The target was a tetratricopeptide repeat protein from Streptomyces.

Target sequence: LRARHSHANWTGKAGDAAQARDLFAALVTDRARVLGPDHPHTLAARVHHARWTGDAGDPAQARDLWATLVTDRVRVLGADHPDTLRARHSHANWTGKAGDAAQARDLFAALVTDRGRVLGPDHPHTLSARREQASWTRQAGSARDTYS

Starting minibinder sequence: MSLSPEARARIARMARSLLQSGKTPEEAEFRIFKALPLKFNADTIEEIWDIIDDAREELAEERQ

Backbone model:
Amino acid sequence: LRARHSHANWTGKAGDAAQARDLFAALVTDRARVLGPDHPHTLAARVHHARWTGDAGDPAQARDLWATLVTDRVRVLGADHPDTLRARHSHANWTGKAGDAAQARDLFAALVTDRGRVLGPDHPHTLSARREQASWTRQAGSARDTYS
Amino acid sequence: MSLSPEARARIARMARSLLQSGKTPEEAEFRIFKALPLKFNADTIEEIWDIIDDAREELAEERQ
């Protein structure tokens, strides 16, 4: 299972995001069967599947895969766990890439609040969420502004 | 946007070294992000997380 993970990552880095996506989708199925659906290695494969799905040109599906990961990580690890917060960051990112800049802005705003509480207001991940909130705020304004 | 191959390799070495020395994944991640002087968009941040996740998984399999 580890060799398949490295192979799938290498395939994506070599520029074949669609093949990497498909390799990780198969790895998710096999790890869920062998290790269980909530096992950390199964969840890690789902992260890579979602990432390569987005890079393969399907940001709406990537958004939806990340949304499901957030739900499952809240259940398995808790809302404040670092891996849960990372999944929320990626969900917000891919929501914006799927065309919903206003929702991405709001998701990053919520993440700024929660990371500030859990990690502190000056933590690099709190600051990164704040920067992304600002970026998607501009994007949401630009998409709606016909005067520009 | 994408990290250079050299930057990817450096981050991978940092992640493995920190995890091997006994840092929790959270401590390793914090130190890696604090050591990087560049501002990153969300795509680059996800790329860095991917590299760290690879190191975590490799070391977890080796501890079997």
């Amino acid at each position: 299972l580890r060799a398949r993970h490295s192979h799938a990552n290498w395939t994506g880095k070599a520029g074949d995001a669609a093949q990497a996506r498909d390799l990780f989708a198969a790895l998710v199925t096999d790890r869920a069967r062998v290790l269980g659906p909530d096992h950390p290695h199964t969840l890690a494969a789902r992260v890579h599947h979602a990432r390569w799905t987005g890079d393969a040109g399907d940001p709406a599906q990537a958004r939806d895969l990340w949304a499901t990961l957030v739900t499952d990580r809240v259940r398995v690890l808790g809302a404040d766990h670092p891996d849960t917060l990372r999944a929320r960051h990626s969900h917000a990112n891919w929501t914006g890439k799927a065309g919903d800049a206003a929702q991405a802005r709001d998701l990053f705003a919520a993440l700024v609040t929660d990371r500030g509480r859990v990690l502190g207001p000056d933590h690099p991940h709190t600051l990164s969420a704040r920067r992304e909130q600002a970026s998607w705020t501009r994007q949401a304004g630009s998409a709606r502004d016909t005067y520009s | 946007m994408s990290l250079s191959p050299e930057a990817r390799a450096r981050i991978a070495r940092m992640a493995r070294s920190l995890l091997q020395s006994g840092k929790t994944p959270e401590e390793a991640e914090f130190r890696i992000f604090k050591a990087l002087p560049l501002k990153f968009n969300a795509d680059t941040i996800e790329e860095i997380w991917d590299i760290i996740d690879d190191a975590r998984e490799e070391l977890a399999e080796e501890r079997q």

All structures and changes in binding described here were computed, and none was measured.

The first variant changed the binder's aspartate 53 to leucine, and computed binding went down. Asp53, in the third helix, had formed a salt bridge with the target's Arg86. The variant could not be placed reliably on the target, but a likely explanation is that leucine offers nothing to a charged arginine.

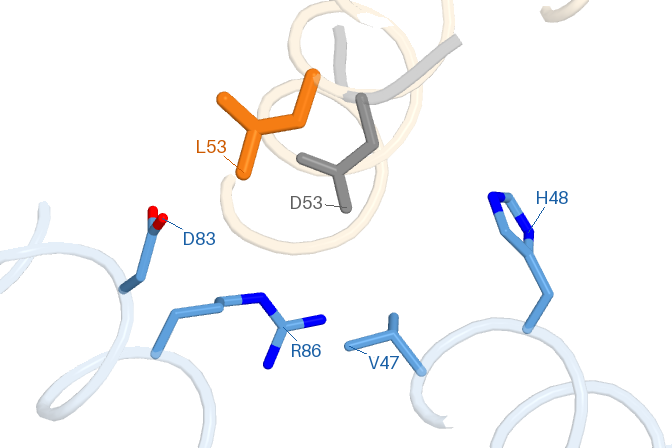
Aspartate 53 to leucine near the target's Asp83 and Arg86, with the old side chain in gray, the new one in orange and target residues in blue. Only one of the repeated predictions is pictured each time, with dashes for its possible hydrogen bonds; the text goes by what most predictions agree on, which may be fewer bonds.

Mutating aspartate 43 to glutamate together with glutamate 46 to glutamine was computed to be strongly unfavorable. In the same helix, Asp43 had paired with the target's Lys97 and hydrogen-bonded to Asn93, while Glu46 had hydrogen-bonded to the target's Ser90, Asn93 and Trp94. The new binding geometry was uncertain. Both mutations look conservative, but either added length at 43 or lost charge at 46 could have upset this polar network.

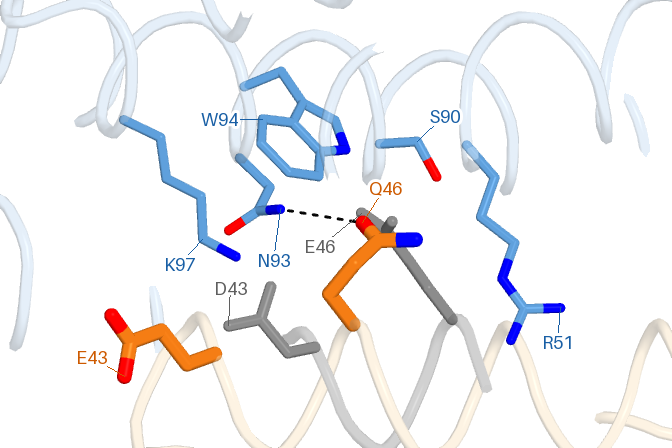
Aspartate 43 to glutamate and glutamate 46 to glutamine, with the target's Ser90, Asn93, Trp94 and Lys97.

Phenylalanine 30 to serine, with glutamate 62 to methionine, left computed binding about the same. Phe30, in the second helix, had rested against the target's His123 and Pro124, and Glu62 had only grazed the target. Neither replacement made a lasting contact. New contacts elsewhere, including binder Ile45 and Glu46 against the target's His89, may have offset the losses. The starting sequence remained the best design so far.

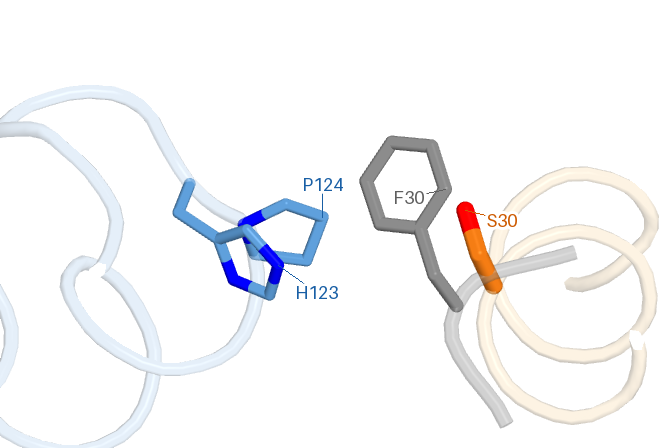
Phenylalanine 30 to serine, with the target's His123 and Pro124.

Methionine 1 to serine was predicted to destabilize the complex. Neither residue at this end of the binder touched the target consistently. The target's Pro124 exchanged binder Phe30 for Phe40 as a packing partner, but the contacts do not really explain the decline.

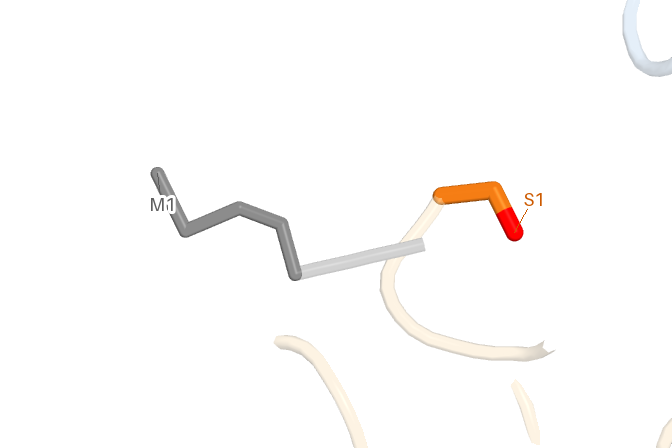
Methionine 1 to serine, with the old binder overlaid on the new pose and no target residue close enough to show.

Computed binding fell when glutamate 29 was changed to arginine. From the second helix, Glu29 had lain against the target's His125 and hydrogen-bonded to it. No dependable model of the new complex emerged. Arginine is longer, oppositely charged and unable to accept a hydrogen bond through its side chain, so it was probably a poor partner for that histidine.

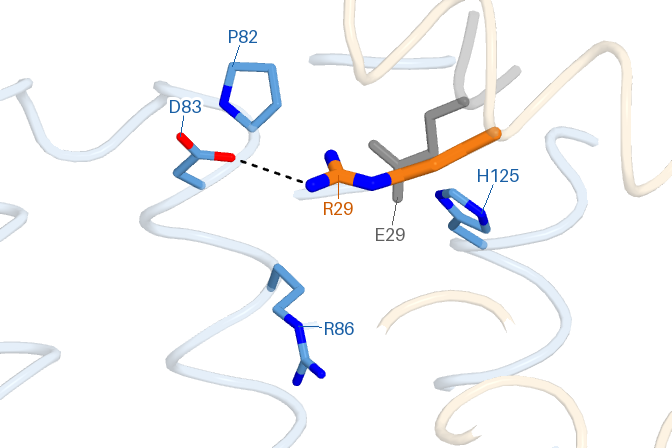
Glutamate 29 to arginine, with the target's Asp83, Arg86 and His125.

The combination of arginine 56 to lysine and glutamate 57 to leucine was computed to be unfavorable. Lys56 kept the salt bridge to the target's Asp83. Leu57 settled against the target's Pro40 and His41, but gave up the glutamate's hydrogen bond to His5 and salt bridge to Arg31. Losing those polar contacts seems the likelier cause, although the mutations were made together.

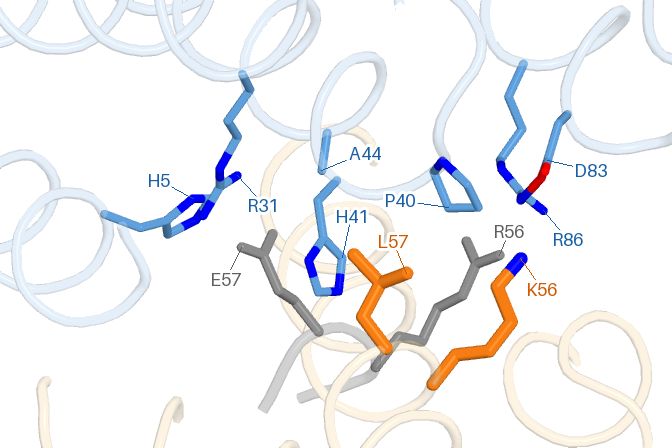
Arginine 56 to lysine and glutamate 57 to leucine, with the target's His5, Arg31, Pro40, His41 and Asp83.

With arginine 8 to aspartate and glutamate 46 to tryptophan, computed binding dropped sharply. Arg8, in the first helix, had no persistent target contact, whereas Glu46 had bonded to the target's Ser90, Asn93 and Trp94. The variant's placement was unreliable. A bulky indole could hardly reproduce those hydrogen bonds, though the charge reversal at 8 may also have mattered.

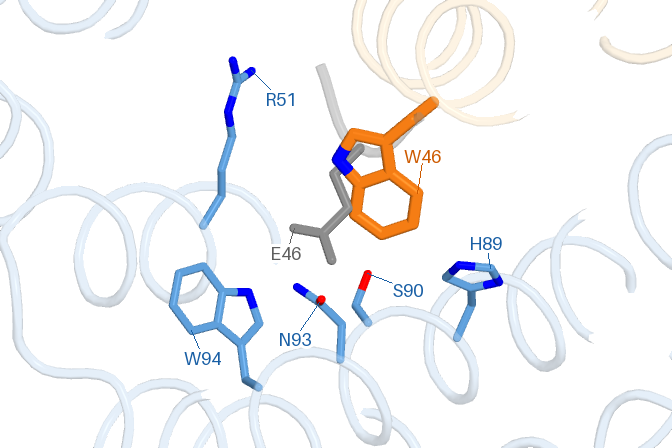
Glutamate 46 to tryptophan, with the target's Ser90, Asn93 and Trp94.

Alanine 42 to serine plus isoleucine 45 to methionine was predicted to stabilize the complex. In the third helix, Ser42 kept alanine's packing against the target's Asn93 and its backbone hydrogen bond to Glu132, and added side-chain hydrogen bonds to His89 and Glu132. Met45 packed against the target's Ser128, which isoleucine had only brushed, and binder Phe40 gained contact with the target's Pro124 and Ser128. A small hydroxyl and a longer, flexible side chain apparently suited this patch, though their separate shares are unknown. Both were carried forward in the best design so far.

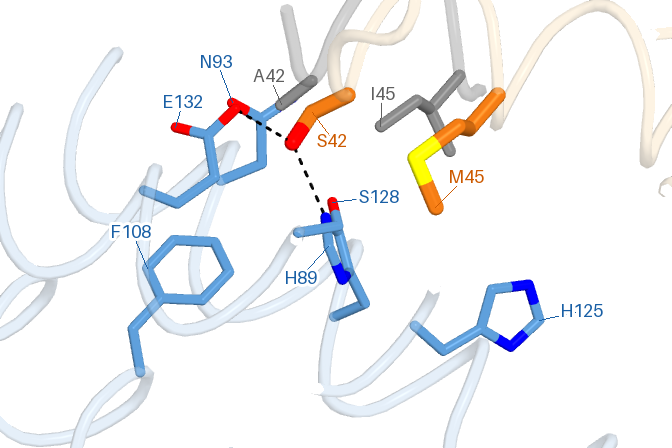
Alanine 42 to serine and isoleucine 45 to methionine, with the target's His89, Asn93, Ser128 and Glu132.

Changing glutamate 29 to glutamine and glutamate 57 to glutamine sent computed binding far down. Gln29 still touched the target's His125 but lost the hydrogen bond, and Gln57 still touched the target's His41 but lost the salt bridge to Arg31. Since the amides preserved shape and packing, the result suggests that the negative charge mattered at one or both positions.

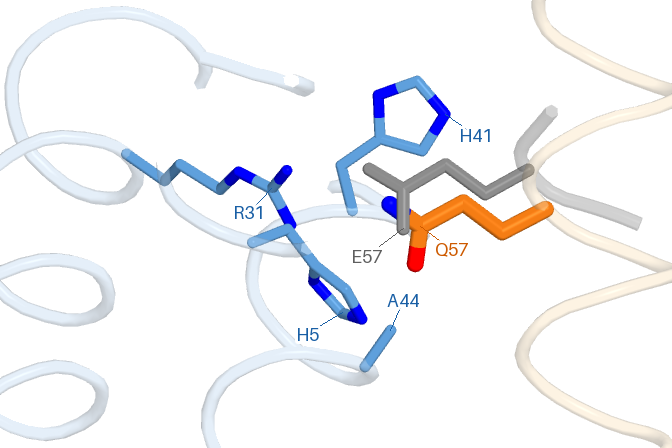
Glutamate 57 to glutamine, with the target's Arg31 and His41.

Arginine 56 to lysine, alone this time, was computed to be roughly neutral and was not kept. In the best design so far, Arg56 sat near the like-charged Arg86 of the target without a steady salt bridge to Asp83, and Lys56 made no regular contact. This tolerance points further toward Leu57 as the problem in the earlier pair, although the background differed.

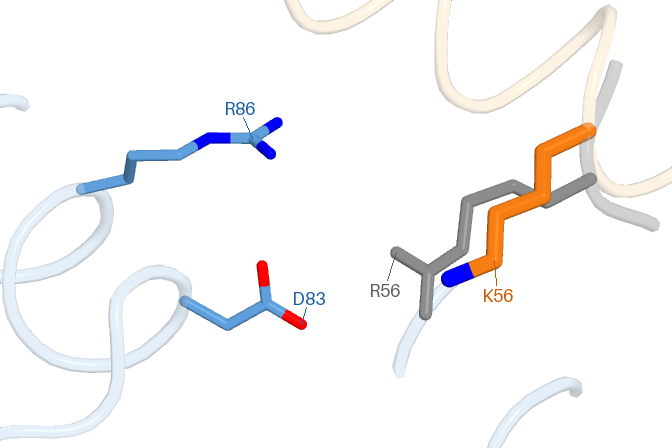
Arginine 56 to lysine, with the target's Asp83 and Arg86.

Glutamate 29 to glutamine, now paired with glutamate 61 to aspartate, was predicted to destabilize the complex. Gln29 again lost the hydrogen bond to the target's His125. Near the binder's C-terminus, Glu61 had packed against the target's Arg2 and His41 and formed a salt bridge with Arg2, while the shorter Asp61 hardly reached either. Either loss could account for the result.

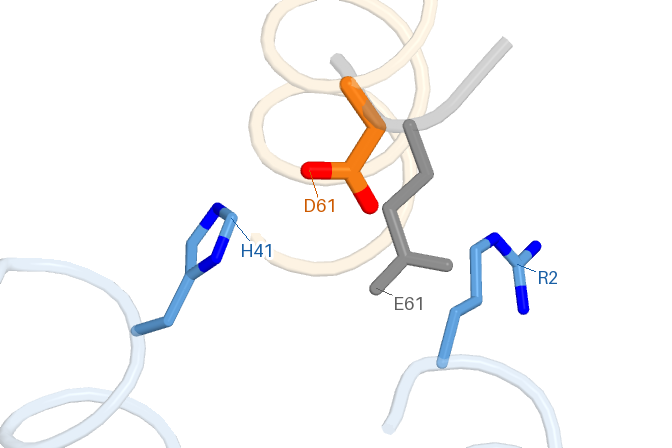
Glutamate 61 to aspartate, with the target's Arg2 and His41.

On its own, glutamate 46 to tyrosine was computed to be highly unfavorable. The ring lay against the target's His89 and Asn93, but the glutamate's hydrogen bonds to Asn93 and Trp94 disappeared, as did the bond from binder Ser42 to the target's His89. This isolated position 46 and, in line with the glutamine and tryptophan variants, suggested that the site favors a carboxylate over extra packing.

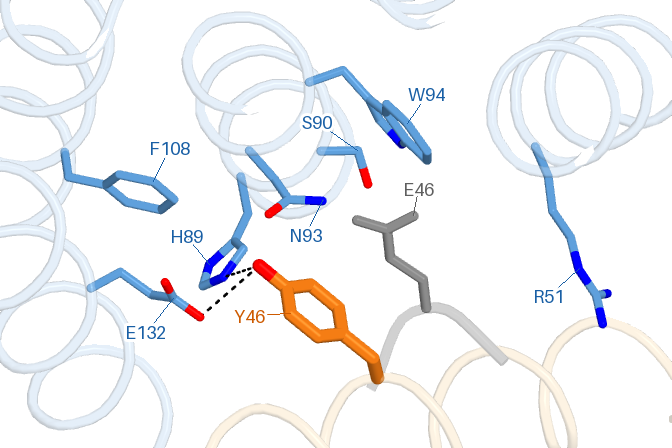
Glutamate 46 to tyrosine, with the target's His89, Ser90, Asn93 and Trp94.

A large drop in computed binding followed aspartate 43 to histidine with glutamate 62 to arginine. His43 lost the salt bridge to the target's Lys97 and found no substitute, and binder Glu46 lost its hydrogen bond to the target's Asn93. Position 62 had little contact before and nothing steady afterward. Removing the acid at 43 is the more plausible cause, but the added positive charge at 62 cannot be excluded.

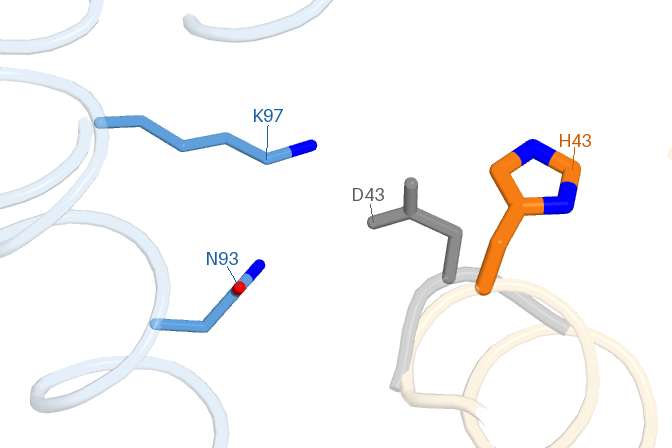
Aspartate 43 to histidine, with the target's Asn93 and Lys97.

Phenylalanine 40 to tyrosine and aspartate 50 to serine together raised computed binding. In the loop before the third helix, Tyr40 retained the backbone hydrogen bond to the target's Arg131 and packed against that residue in place of Pro124 and Ser128. Ser50 touched the target's Arg51, giving up aspartate's salt bridge to it and contact with His48. That salt bridge was evidently dispensable here, but the contacts do not show which mutation helped. This became the best design so far.

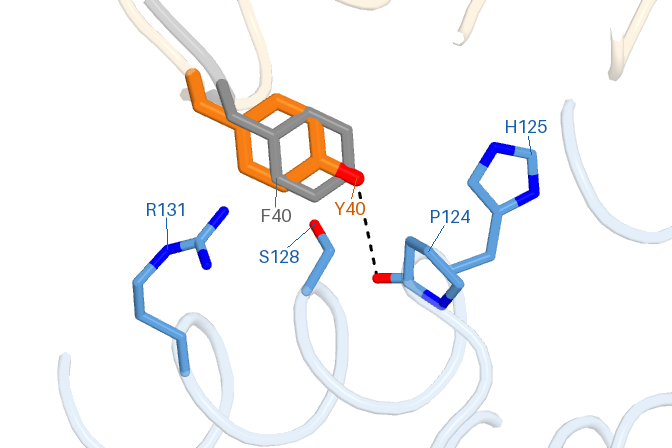
Phenylalanine 40 to tyrosine, with the target's Pro124, Ser128 and Arg131.

Aspartate 54 to serine made little difference to computed binding, so Asp54 stayed. From the third helix, serine preserved hydrogen bonds to the target's Asn9 and His48 and lost the one to His5, which binder Glu57 picked up. A small polar side chain seemed sufficient here, even without a charge.

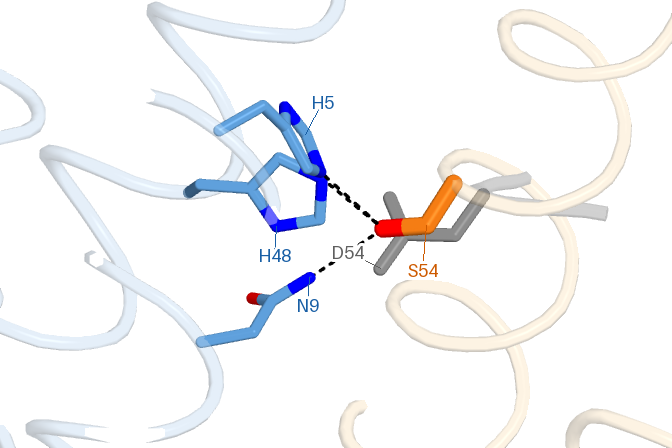
Aspartate 54 to serine, with the target's His5, Asn9 and His48.

Proline 25 to histidine was computed to be favorable and joined the best design so far. At the start of the second helix, proline had scarcely reached the target's Arg86, whereas histidine packed against it. Binder Ser50 also gained a hydrogen bond to the target's Arg51, while Tyr40 lost its packing against the target's Arg131. The larger ring probably helped by reaching the arginine, although the pair's exact fit may have mattered too.

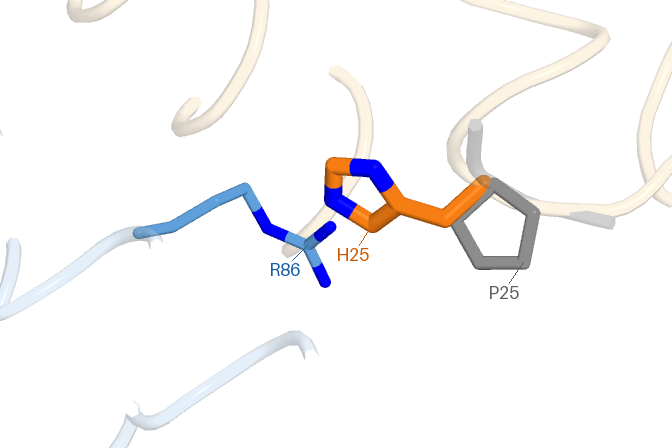
Proline 25 to histidine, with the target's Arg86.

Arginine 56 to leucine with glutamate 58 to methionine was predicted to destabilize the complex greatly. Arg56 had by now regained its salt bridge to the target's Asp83, and leucine made no lasting contact. Position 58 stayed clear of the target either way. The binder shifted, and its Glu26 lost a hydrogen bond to the target's His123 and approached the like-charged Asp83. Given that lysine had been tolerated, a positive charge at 56 may help hold the binder in place, though Met58 could share responsibility.

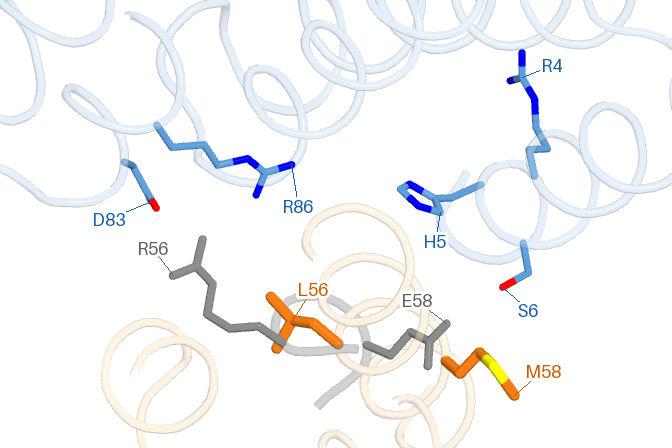
Arginine 56 to leucine and glutamate 58 to methionine, with target residues including His5, Asp83 and Arg86.

Computed binding went down steeply with histidine 25 to tyrosine and serine 42 to glutamine. Tyr25 still packed against the target's Arg86. Gln42 kept contact with the target's Asn93 but lost serine's hydrogen bonds to His89 and Glu132, and binder Glu26 and Phe30 both lost their hold on the target's His123. Glutamine may have been too long for its site, but neither mutation was tested alone.

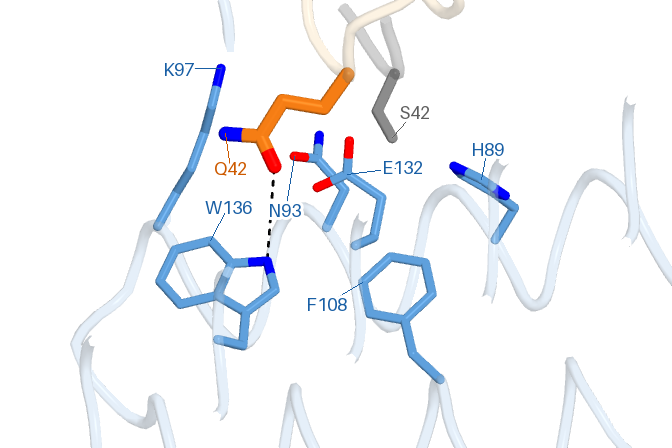
Serine 42 to glutamine, with the target's His89, Asn93 and Glu132.

The best design overall carried proline 25 to histidine, phenylalanine 40 to tyrosine, alanine 42 to serine, isoleucine 45 to methionine and aspartate 50 to serine. Its predicted binding was far better than that of the starting sequence, and its interface was modelled with confidence.

Final sequence: MSLSPEARARIARMARSLLQSGKTHEEAEFRIFKALPLKYNSDTMEEIWSIIDDAREELAEERQ

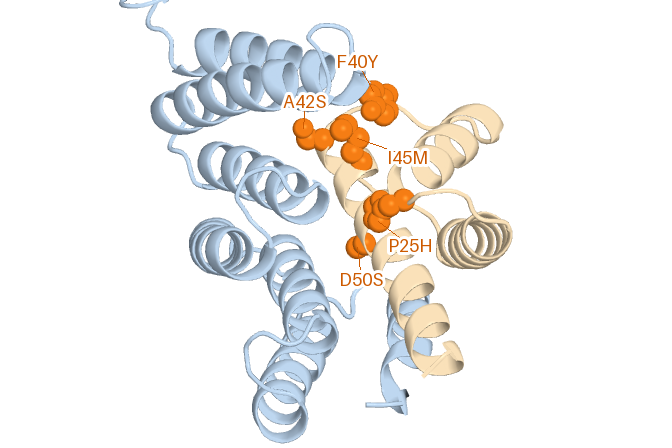
The final complex, with the target in pale blue, the binder in pale orange and side chains that differ from the start as orange spheres.

For this target, the predictions favor precisely placed polar groups, mostly on the binder's third helix. The clearest preference is for glutamate at 46, facing the target's Ser90, Asn93 and Trp94, and another single mutation supports glutamate at 29 against the target's His125. Aspartate was also preferred to leucine at 53, though its original salt bridge was absent from the final model. Paired mutations suggest keeping aspartate at 43 for the target's Lys97, glutamate at 57 for Arg31, glutamate at 61 for His41 and a positive side chain at 56 for Asp83.

Around these, the models favor histidine at 25 against the target's Arg86, serine at 42 between His89 and Glu132 together with methionine at 45 against Ser128, and tyrosine at 40 together with serine at 50. Binder Trp49 packed against the target's Arg86 and His89 but was never varied, while positions 30 and 54 appeared tolerant of serine. The predictions argue against replacing the key charged residues with greasy or aromatic ones, reversing the charge at 29, or assuming that glutamine can stand in for glutamate.